User: The target is a bacterial ryanodine receptor, Ryr.

Target sequence: MGATTRDRPPEPGSGGAAAYIPRPIDTAGVEVPPGVSELTELLARNTHENWAAGRLADGWRWGPVRDDERREHPCLVPYDELPEEEREYDRRTALETVRTLLALGYRIVKP

Starting nanobody: QVQLVESGGGLVQAGGSLRLSCAASGFMGSILYLAWFRRAPGKEREFVAAINKNRGRTFYTDSVKGRFTISRDHAKNTVSLQMNSLRPEDTAVYYCAAIEGIVKNGPITVYWGQGTRVTVSA

Modelled complex:
């Protein structure tokens, strides 16, 4: 208990006989319309809210440390209470979903 | 990596008060809470109090509500625990903790301090 410790997830490619190499759809050339890009924060917030609602519906509750046996999770709090790196992760995830749709040839229009 | 240094432990009579402090250093951008845990003799470590780093919302275990107050000095990355109306059952080693909140990247990491001893005599 004395020394500070960090538990981290396994690095990508660190399991089994063959390393896993992710290959996401290439979105580098995709231009997001200005109206859609302005929604990035709203989409990120909604992503978190859906995750939290699902956890609560499955009997999870807030706890200071994640505990899968007790179904406790420290991020079961409003989006604005999350650290910036977690919010940025939500922003990137939401934006990449939009960019993937555009890369696959779909259009996004507001009636 | 986060480093945590506690101070303020000691001996105190029941009914007395004590203030613990914890100085946090290192990269804090992924830290969700600064917190206090304690371990009483013969017992498992238990949660005492936490403060959300971004918005300052506080959380307390039931046995300390109304008696303990967690607070932080955002500019100094310092978290404090004011302990009032102390009881012999509050006797424990108190640990400062920094709780990382990157949930999409796997399990939550907790950084621990070395601990500071609090003894409450009857």
């Amino acid at each position: 208990m004395g020394a500070t410790t960090r538990d981290r997830p396994p690095e990508p490619g660190s399991g089994g006989a063959a390393a896993y190499i992710p290959r996401p759809i290439d979105t580098a050339g995709v231009e997001v319309p200005p109206g859609v890009s302005e929604l990035t924060e709203l989409l990120a917030r909604n992503t978190h809210e859906n995750w939290a609602a699902g956890r609560l519906a499955d009997g999870w509750r807030w706890g200071p440390v994640r505990d899968d046996e007790r179904r406790e999770h420290p991020c079961l709090v409003p989006y604005d209470e999350l650290p910036e790196e977690e919010r940025e992760y939500d922003r990137r995830t939401a934006l990449e979903t939009v960019r993937t749709l555009l890369a696959l040839g779909y259009r996004i229009v507001k009636p | 990596q986060v480093q945590l240094v506690e101070s303020g432990g000691g001996l105190v009579q029941a009914g007395g008060s004590l203030r613990l402090s914890c100085a946090a250093s290192g990269f804090m951008g992924s830290i969700l809470y600064l917190a206090w845990f304690r371990r009483a003799p013969g017992k498992e470590r238990e949660f005492v109090a936490a403060i959300n780093k971004n918005r300052g919302r506080t959380f307390y275990t039931d046995s300390v509500k109304g008696r303990f107050t967690i607070s932080r000095d955002h500019a100094k990355n310092t978290v404090s625990l004011q302990m009032n109306s102390l009881r012999p059952e509050d006797t424990a080693v108190y640990y400062c903790a920094a709780i990382e909140g990157i949930v999409k990247n796997g399990p939550i990491t907790v950084y621990w301090g070395q601990g500071t001893r609090v003894t409450v005599s009857a």

Advisor: Every structure and binding outcome here is predicted by a model that scores the interface, and none is measured.

User: Numbering each chain sequentially, what does p.Asn52His do in the binder's CDR2?

Advisor: It is inferior to the starting design by the score. Asn52 rests against target Glu81 and hydrogen-bonds to its backbone. With histidine, the model cannot place the binder reliably, perhaps because the ring is too bulky for that close approach.

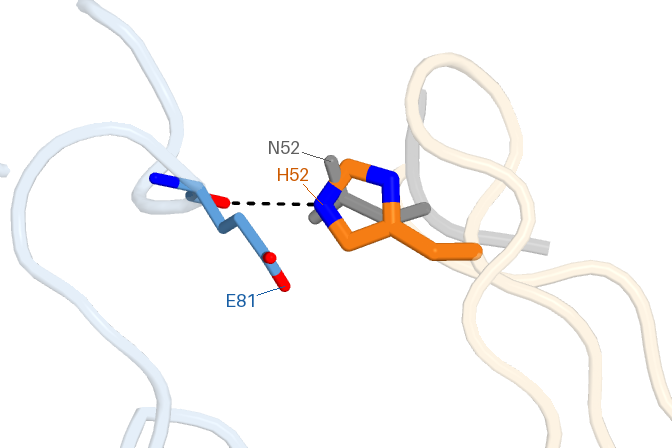
The p.Asn52His change beside target Glu81, with the old side chain gray, the new one orange and the target's residues blue. These views use one predicted model apiece and draw its polar contacts as dashes; the text counts only contacts that most of the models share.

User: And p.Ile99Leu, in CDR3?

Advisor: This variant is also inferior. Ile99 lies against target Pro64, and leucine leaves the binding arrangement uncertain. The two are alike in size and hydrophobicity, so the position of the branch probably matters.

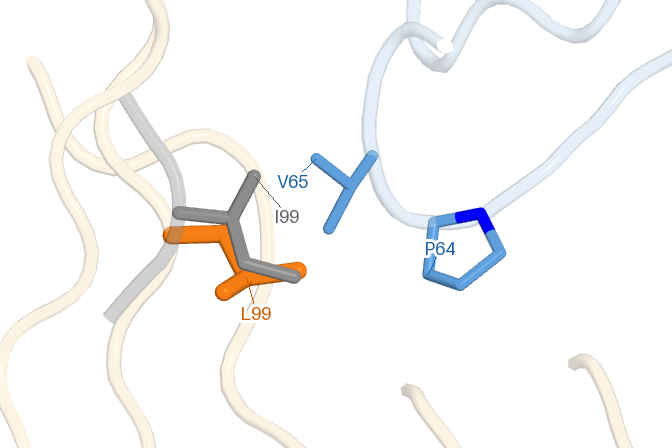
The p.Ile99Leu change near target Pro64 and Val65.

User: What about p.Phe59Asp, in CDR2?

Advisor: By the score, it is inferior. Phe59 sits against target Trp62, whereas aspartate yields no dependable complex. A small, charged group is presumably a poor substitute for an aromatic face beside the indole.

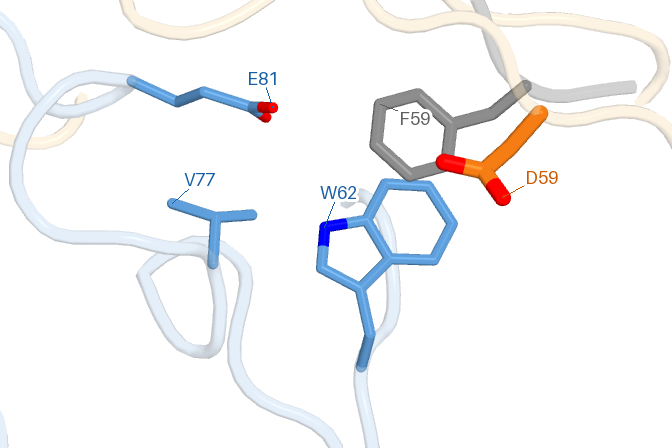
The p.Phe59Asp change with target Trp62, Val77 and Glu81.

User: How does p.Arg57Ile fare in the same loop?

Advisor: It comes out inferior. Arg57 lies along target Glu81 and forms a salt bridge with it. Isoleucine lacks both the charge and the reach, which may be why the binder's placement becomes unclear.

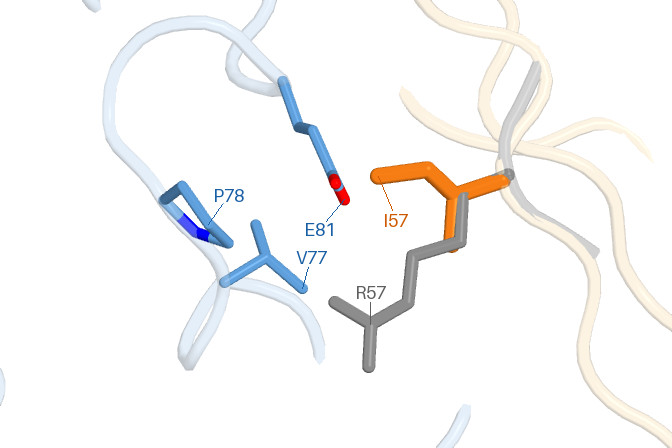
The p.Arg57Ile variant laid onto the earlier design's pose, with target Val77, Pro78 and Glu81.

User: And p.Arg57Lys?

Advisor: The score is about level, so the starting design remains the current lead. Lysine still touches target Glu81, though without the salt bridge, suggesting that a long, positive side chain is enough. Elsewhere, binder Ile102 gains a backbone hydrogen bond to target Glu86, while binder Leu32 and Ile108 lose touch with target Cys75 and Arg66, respectively.

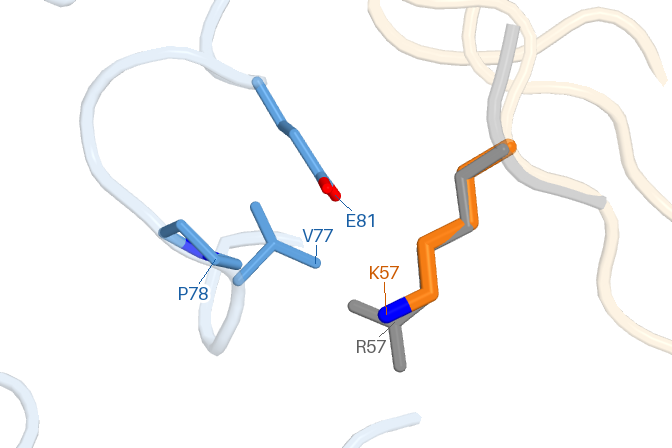
The p.Arg57Lys change with target Val77, Pro78 and Glu81.

User: What happens with p.Phe59Met?

Advisor: It is inferior, and its docking is unresolved. Methionine is hydrophobic yet falls short as aspartate does, so target Trp62 seems to prefer a flat ring as its neighbor.

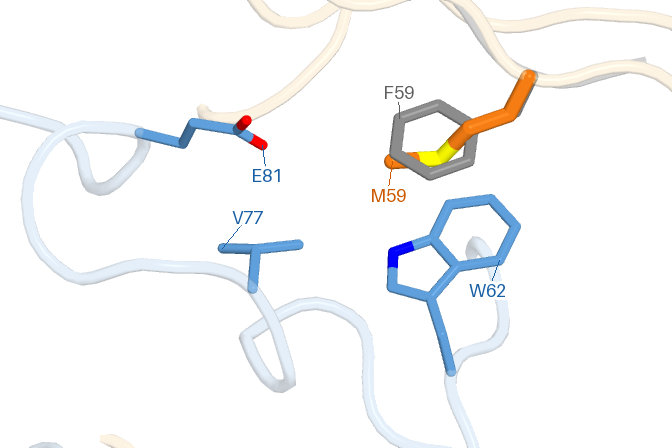
The p.Phe59Met change near target Trp62, Val77 and Glu81.

User: How about p.Asn52Arg?

Advisor: The score rates it inferior, and no trustworthy arrangement emerges. Although arginine could complement the charge of target Glu81, asparagine bonds to that residue's backbone. As with histidine, the likely problem is replacing a compact amide with something larger.

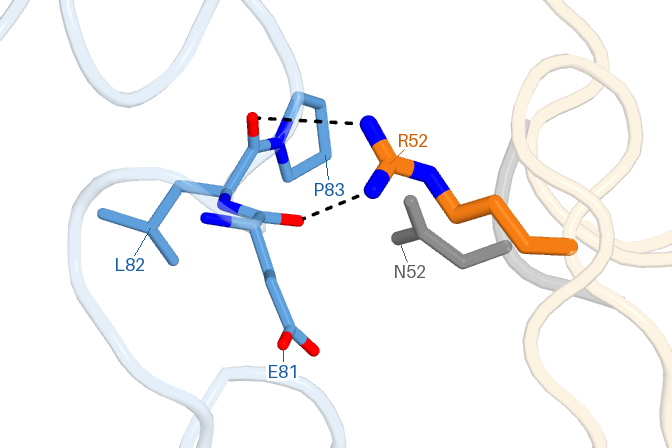
The p.Asn52Arg change beside target Glu81, Leu82 and Pro83.

User: And p.Arg57Ser?

Advisor: That is inferior too, with no reliable structure to inspect. Serine is short and neutral, so it probably cannot replace arginine's pairing with target Glu81.

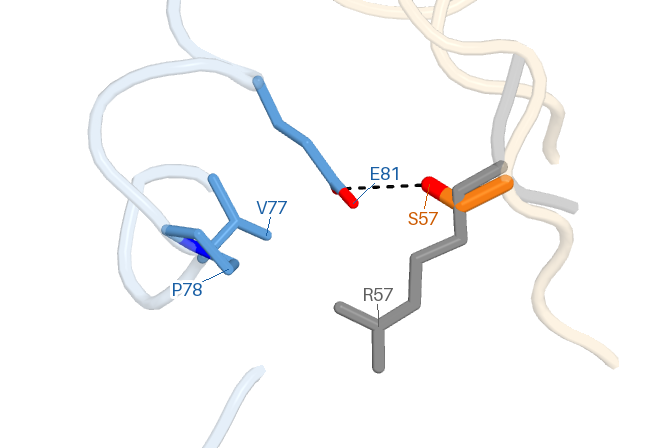
The p.Arg57Ser change with target Val77, Pro78 and Glu81.

User: What does p.Asn54Arg do in CDR2?

Advisor: It is superior by the score and becomes the current lead. Arginine keeps asparagine's hydrogen bond to the backbone of target Asp80 and also reaches target Arg87. That brings like charges together, but arginines can stack, and the added contact may outweigh the repulsion.

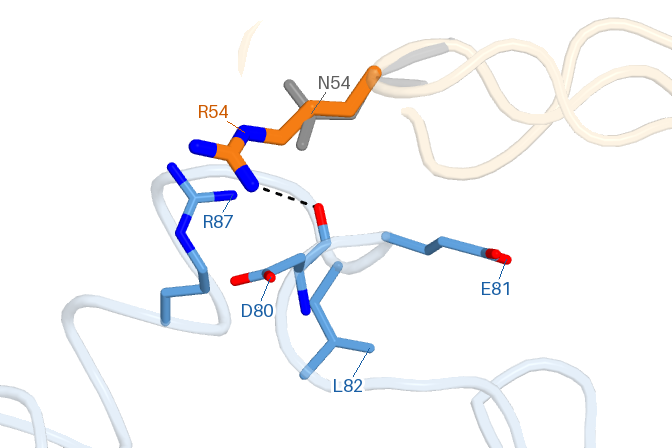
The p.Asn54Arg change among target Asp80, Glu81, Leu82 and Arg87.

User: And p.Tyr33His, in CDR1?

Advisor: This variant is superior, so His33 joins Arg54 in the current lead. Like tyrosine, histidine touches target Trp62 and hydrogen-bonds to it and to the backbone of target Pro74, though it no longer packs against that proline. Binder Leu32, Ala50 and Ile99 gain contacts with target Leu82, Trp62 and Pro74, respectively. The smaller ring may let the surfaces settle closer.

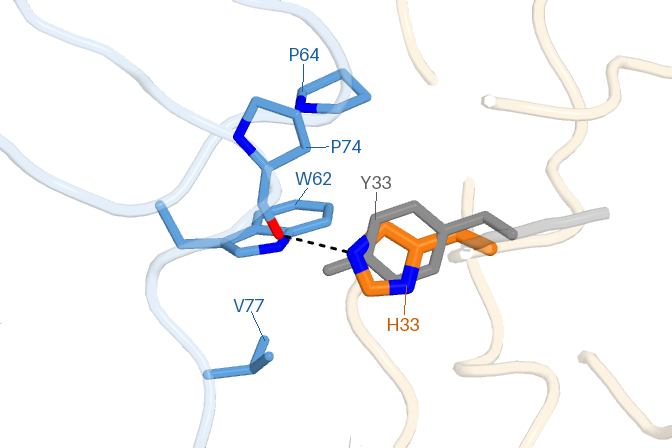
The p.Tyr33His change with target Trp62, Pro64, Pro74 and Val77.

User: What about p.Ile102Lys/p.Lys104Tyr, in CDR3?

Advisor: The pair is superior by the score, and both changes are carried forward. Position 102 only grazes the target before and after. Lys104 forms salt bridges with target Glu86 and Asp90, makes backbone hydrogen bonds to His73 and Glu86, and touches Trp51 and Cys75. Tyr104 instead leans on target Tyr89.

Binder Val103 takes over the Trp51 and Cys75 contacts, and binder Gly29 bonds backbone to backbone with target Glu85. Meanwhile, binder Leu32 and Ala50 lose their recent gains, and His33 loses its bond to target Pro74. The loop appears to reseat itself, but neither change can be credited alone.

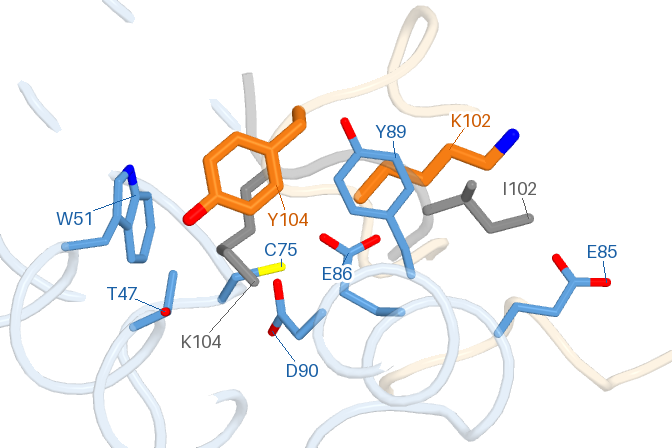
The p.Ile102Lys/p.Lys104Tyr changes with target Trp51, Cys75, Glu86, Tyr89 and Asp90.

User: How does p.Gly101Val/p.Asn105His compare, also in CDR3?

Advisor: It roughly ties the current lead and is not kept. Val101 rests on target Cys75 and Pro83, which glycine hardly reaches. Position 105 leaves target Tyr89, hydrogen-bonds to His48 and Glu86, and touches Trp51, Cys75 and Leu82. However, binder Val103 loses target Trp51 and Cys75, and binder Ile99 loses target Pro64, so gains and losses may cancel.

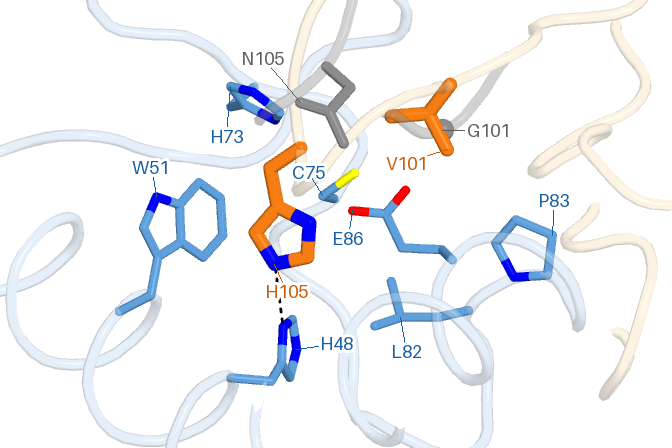
The p.Gly101Val/p.Asn105His changes near target His48, Trp51, Cys75, Pro83 and Glu86, with the old binder laid onto the new pose.

User: And p.Val103Asn?

Advisor: The score is essentially unchanged, and valine stays. Asparagine gives up the packing against target Trp51, Cys75 and Glu86 but keeps the backbone hydrogen bond to Glu86. Binder Tyr104 leaves target Tyr89, while gains such as binder His33's restored bond to target Pro74 may compensate.

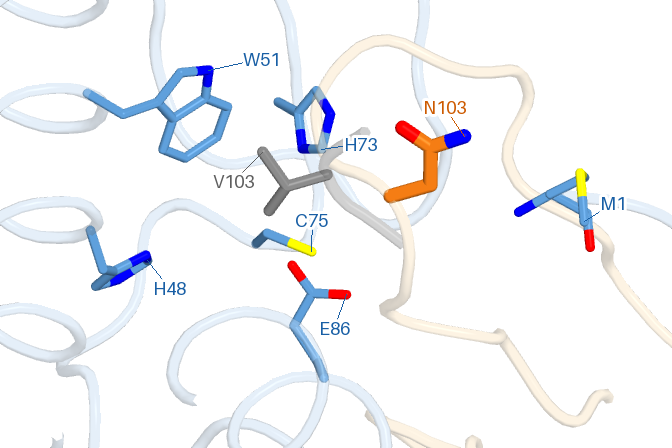
The p.Val103Asn change with target Trp51, His73, Cys75 and Glu86.

User: What does p.Leu32Met do in CDR1?

Advisor: It is inferior to the current lead. Both side chains touch target Pro74, Cys75 and Pro83. Binder Gly29 loses its backbone bond to target Glu85, but binder Arg55 gains a salt bridge with target Asp80, so the contacts do not clearly explain the drop.

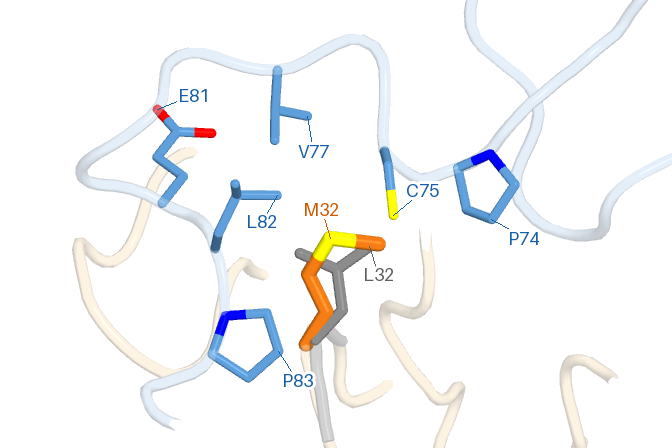
The p.Leu32Met change beside target Pro74, Cys75 and Pro83.

User: And p.Ile99Tyr?

Advisor: By the score, it is far inferior. Tyrosine still meets target Pro64, and binder Tyr104 picks up target Trp51. Yet binder His33 loses its hydrogen bond to target Trp62, and binder Val110 parts from target Val65. The large ring plausibly displaces its neighbors at a site where even leucine's shape seems unsuitable.

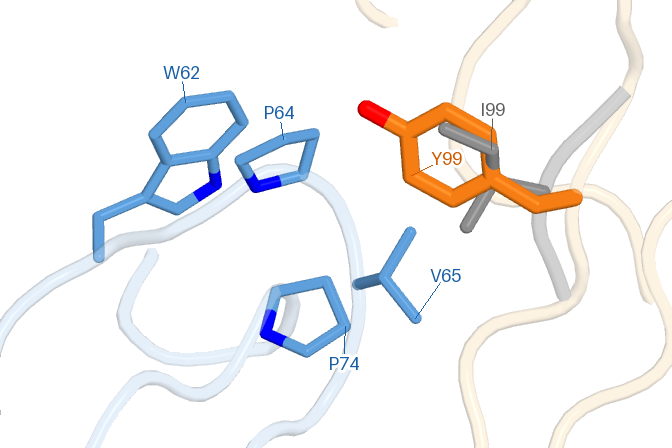
The p.Ile99Tyr change with target Trp62, Pro64, Val65 and Pro74.

User: What about p.Ile31Val/p.Val103Ala?

Advisor: The pair scores on a par with the current lead and is not adopted. Position 31, in CDR1, only brushes target Pro83 either way. Ala103 sheds valine's packing, but its backbone bonds to target Trp51 as well as Glu86. Binder Val110 loses target Val65, while CDR1 gains contacts with target Pro74, Leu82 and Glu85. As with asparagine, the backbone at 103 seems to matter more than the side chain.

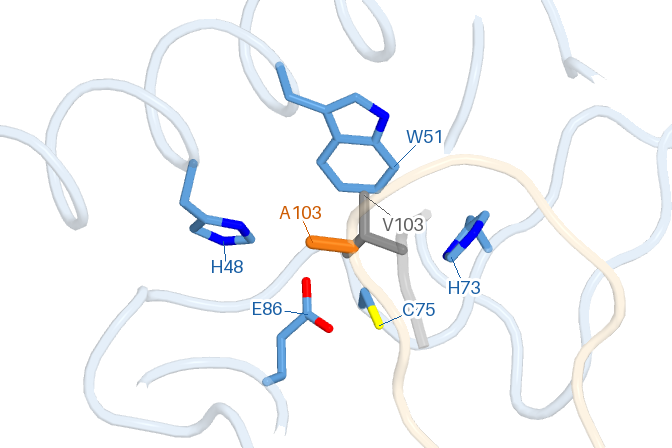
The p.Val103Ala change near target Trp51, His73, Cys75 and Glu86.

User: How does p.Gly29Pro fare in CDR1?

Advisor: It makes little difference to the score, so glycine remains. The backbone hydrogen bond with target Glu85 survives, although binder Phe27 slips off that residue. The loop apparently tolerates proline's rigidity.

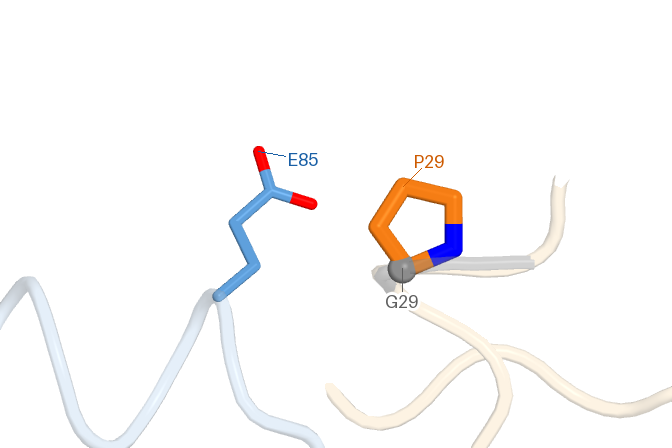
The p.Gly29Pro change beside target Glu85.

User: And p.Arg57Asn?

Advisor: The variant is inferior. Asparagine scarcely reaches target Glu81, and the salt bridge is gone. This fits the other substitutions here, among which only the long, positive lysine holds the score.

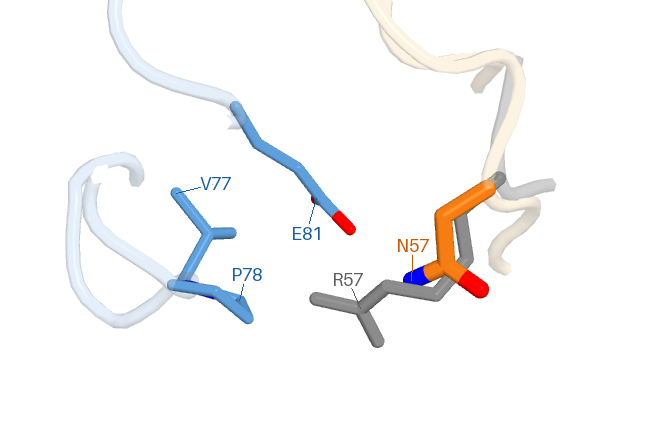
The p.Arg57Asn change with target Val77, Pro78 and Glu81.

User: What does p.Ser30Glu do in CDR1?

Advisor: It scores about the same and is not retained. Serine only skims target Pro83 and Glu85, whereas glutamate lies against Glu85. Repulsion between the two acids may offset the extra contact.

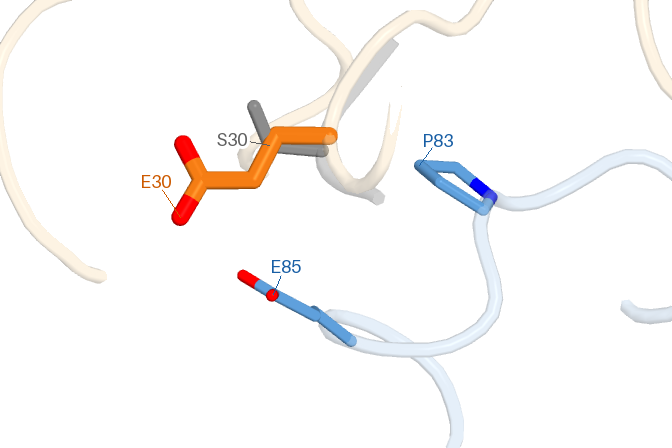
The p.Ser30Glu change near target Pro83 and Glu85.

User: Which design ranks highest overall?

Advisor: The one carrying p.Tyr33His/p.Asn54Arg/p.Ile102Lys/p.Lys104Tyr. It is far superior to the start by the score, with moderate confidence in its predicted interface.

Its sequence: QVQLVESGGGLVQAGGSLRLSCAASGFMGSILHLAWFRRAPGKEREFVAAINKRRGRTFYTDSVKGRFTISRDHAKNTVSLQMNSLRPEDTAVYYCAAIEGKVYNGPITVYWGQGTRVTVSA

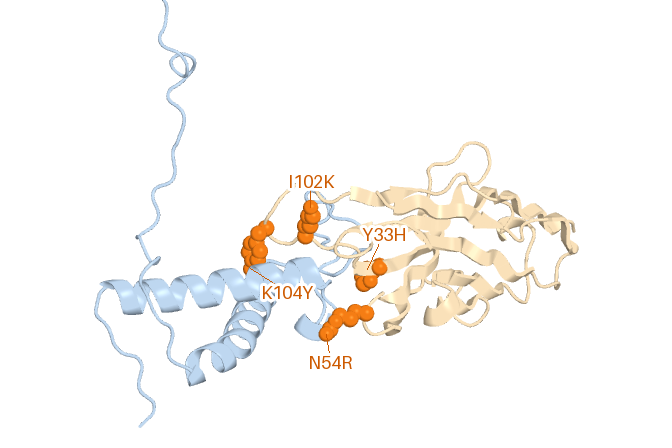
The whole final complex, with the target pale blue, the binder pale orange and the side chains that differ from the start as orange spheres.

User: What does this target want from a binder?

Advisor: Around target Trp62, Pro64 and Pro74, the predictions favor closely fitted rings and branched hydrophobic side chains: leucine at binder position 32, histidine over tyrosine at 33, phenylalanine at 59 and isoleucine at 99. Framework Phe37 and Phe47 and CDR3 Ile108 and Val110 also cover this region, though no variant tests them.

Near target Asp80 and Glu81, they favor a compact asparagine at 52, arginine at 54 and a long, positive side chain at 57, alongside the untested binder Arg55. In CDR3, they favor Lys102 and Tyr104 as a pair, with the tyrosine against target Tyr89 and the backbone of 103 bonded to target Glu86. Positions 29, 30 and 103 appear more forgiving.

For predicted binding, the things to avoid are larger residues at 52, shorter neutral ones at 57, loss of the ring at 59, methionine at 32, and leucine or especially tyrosine at 99.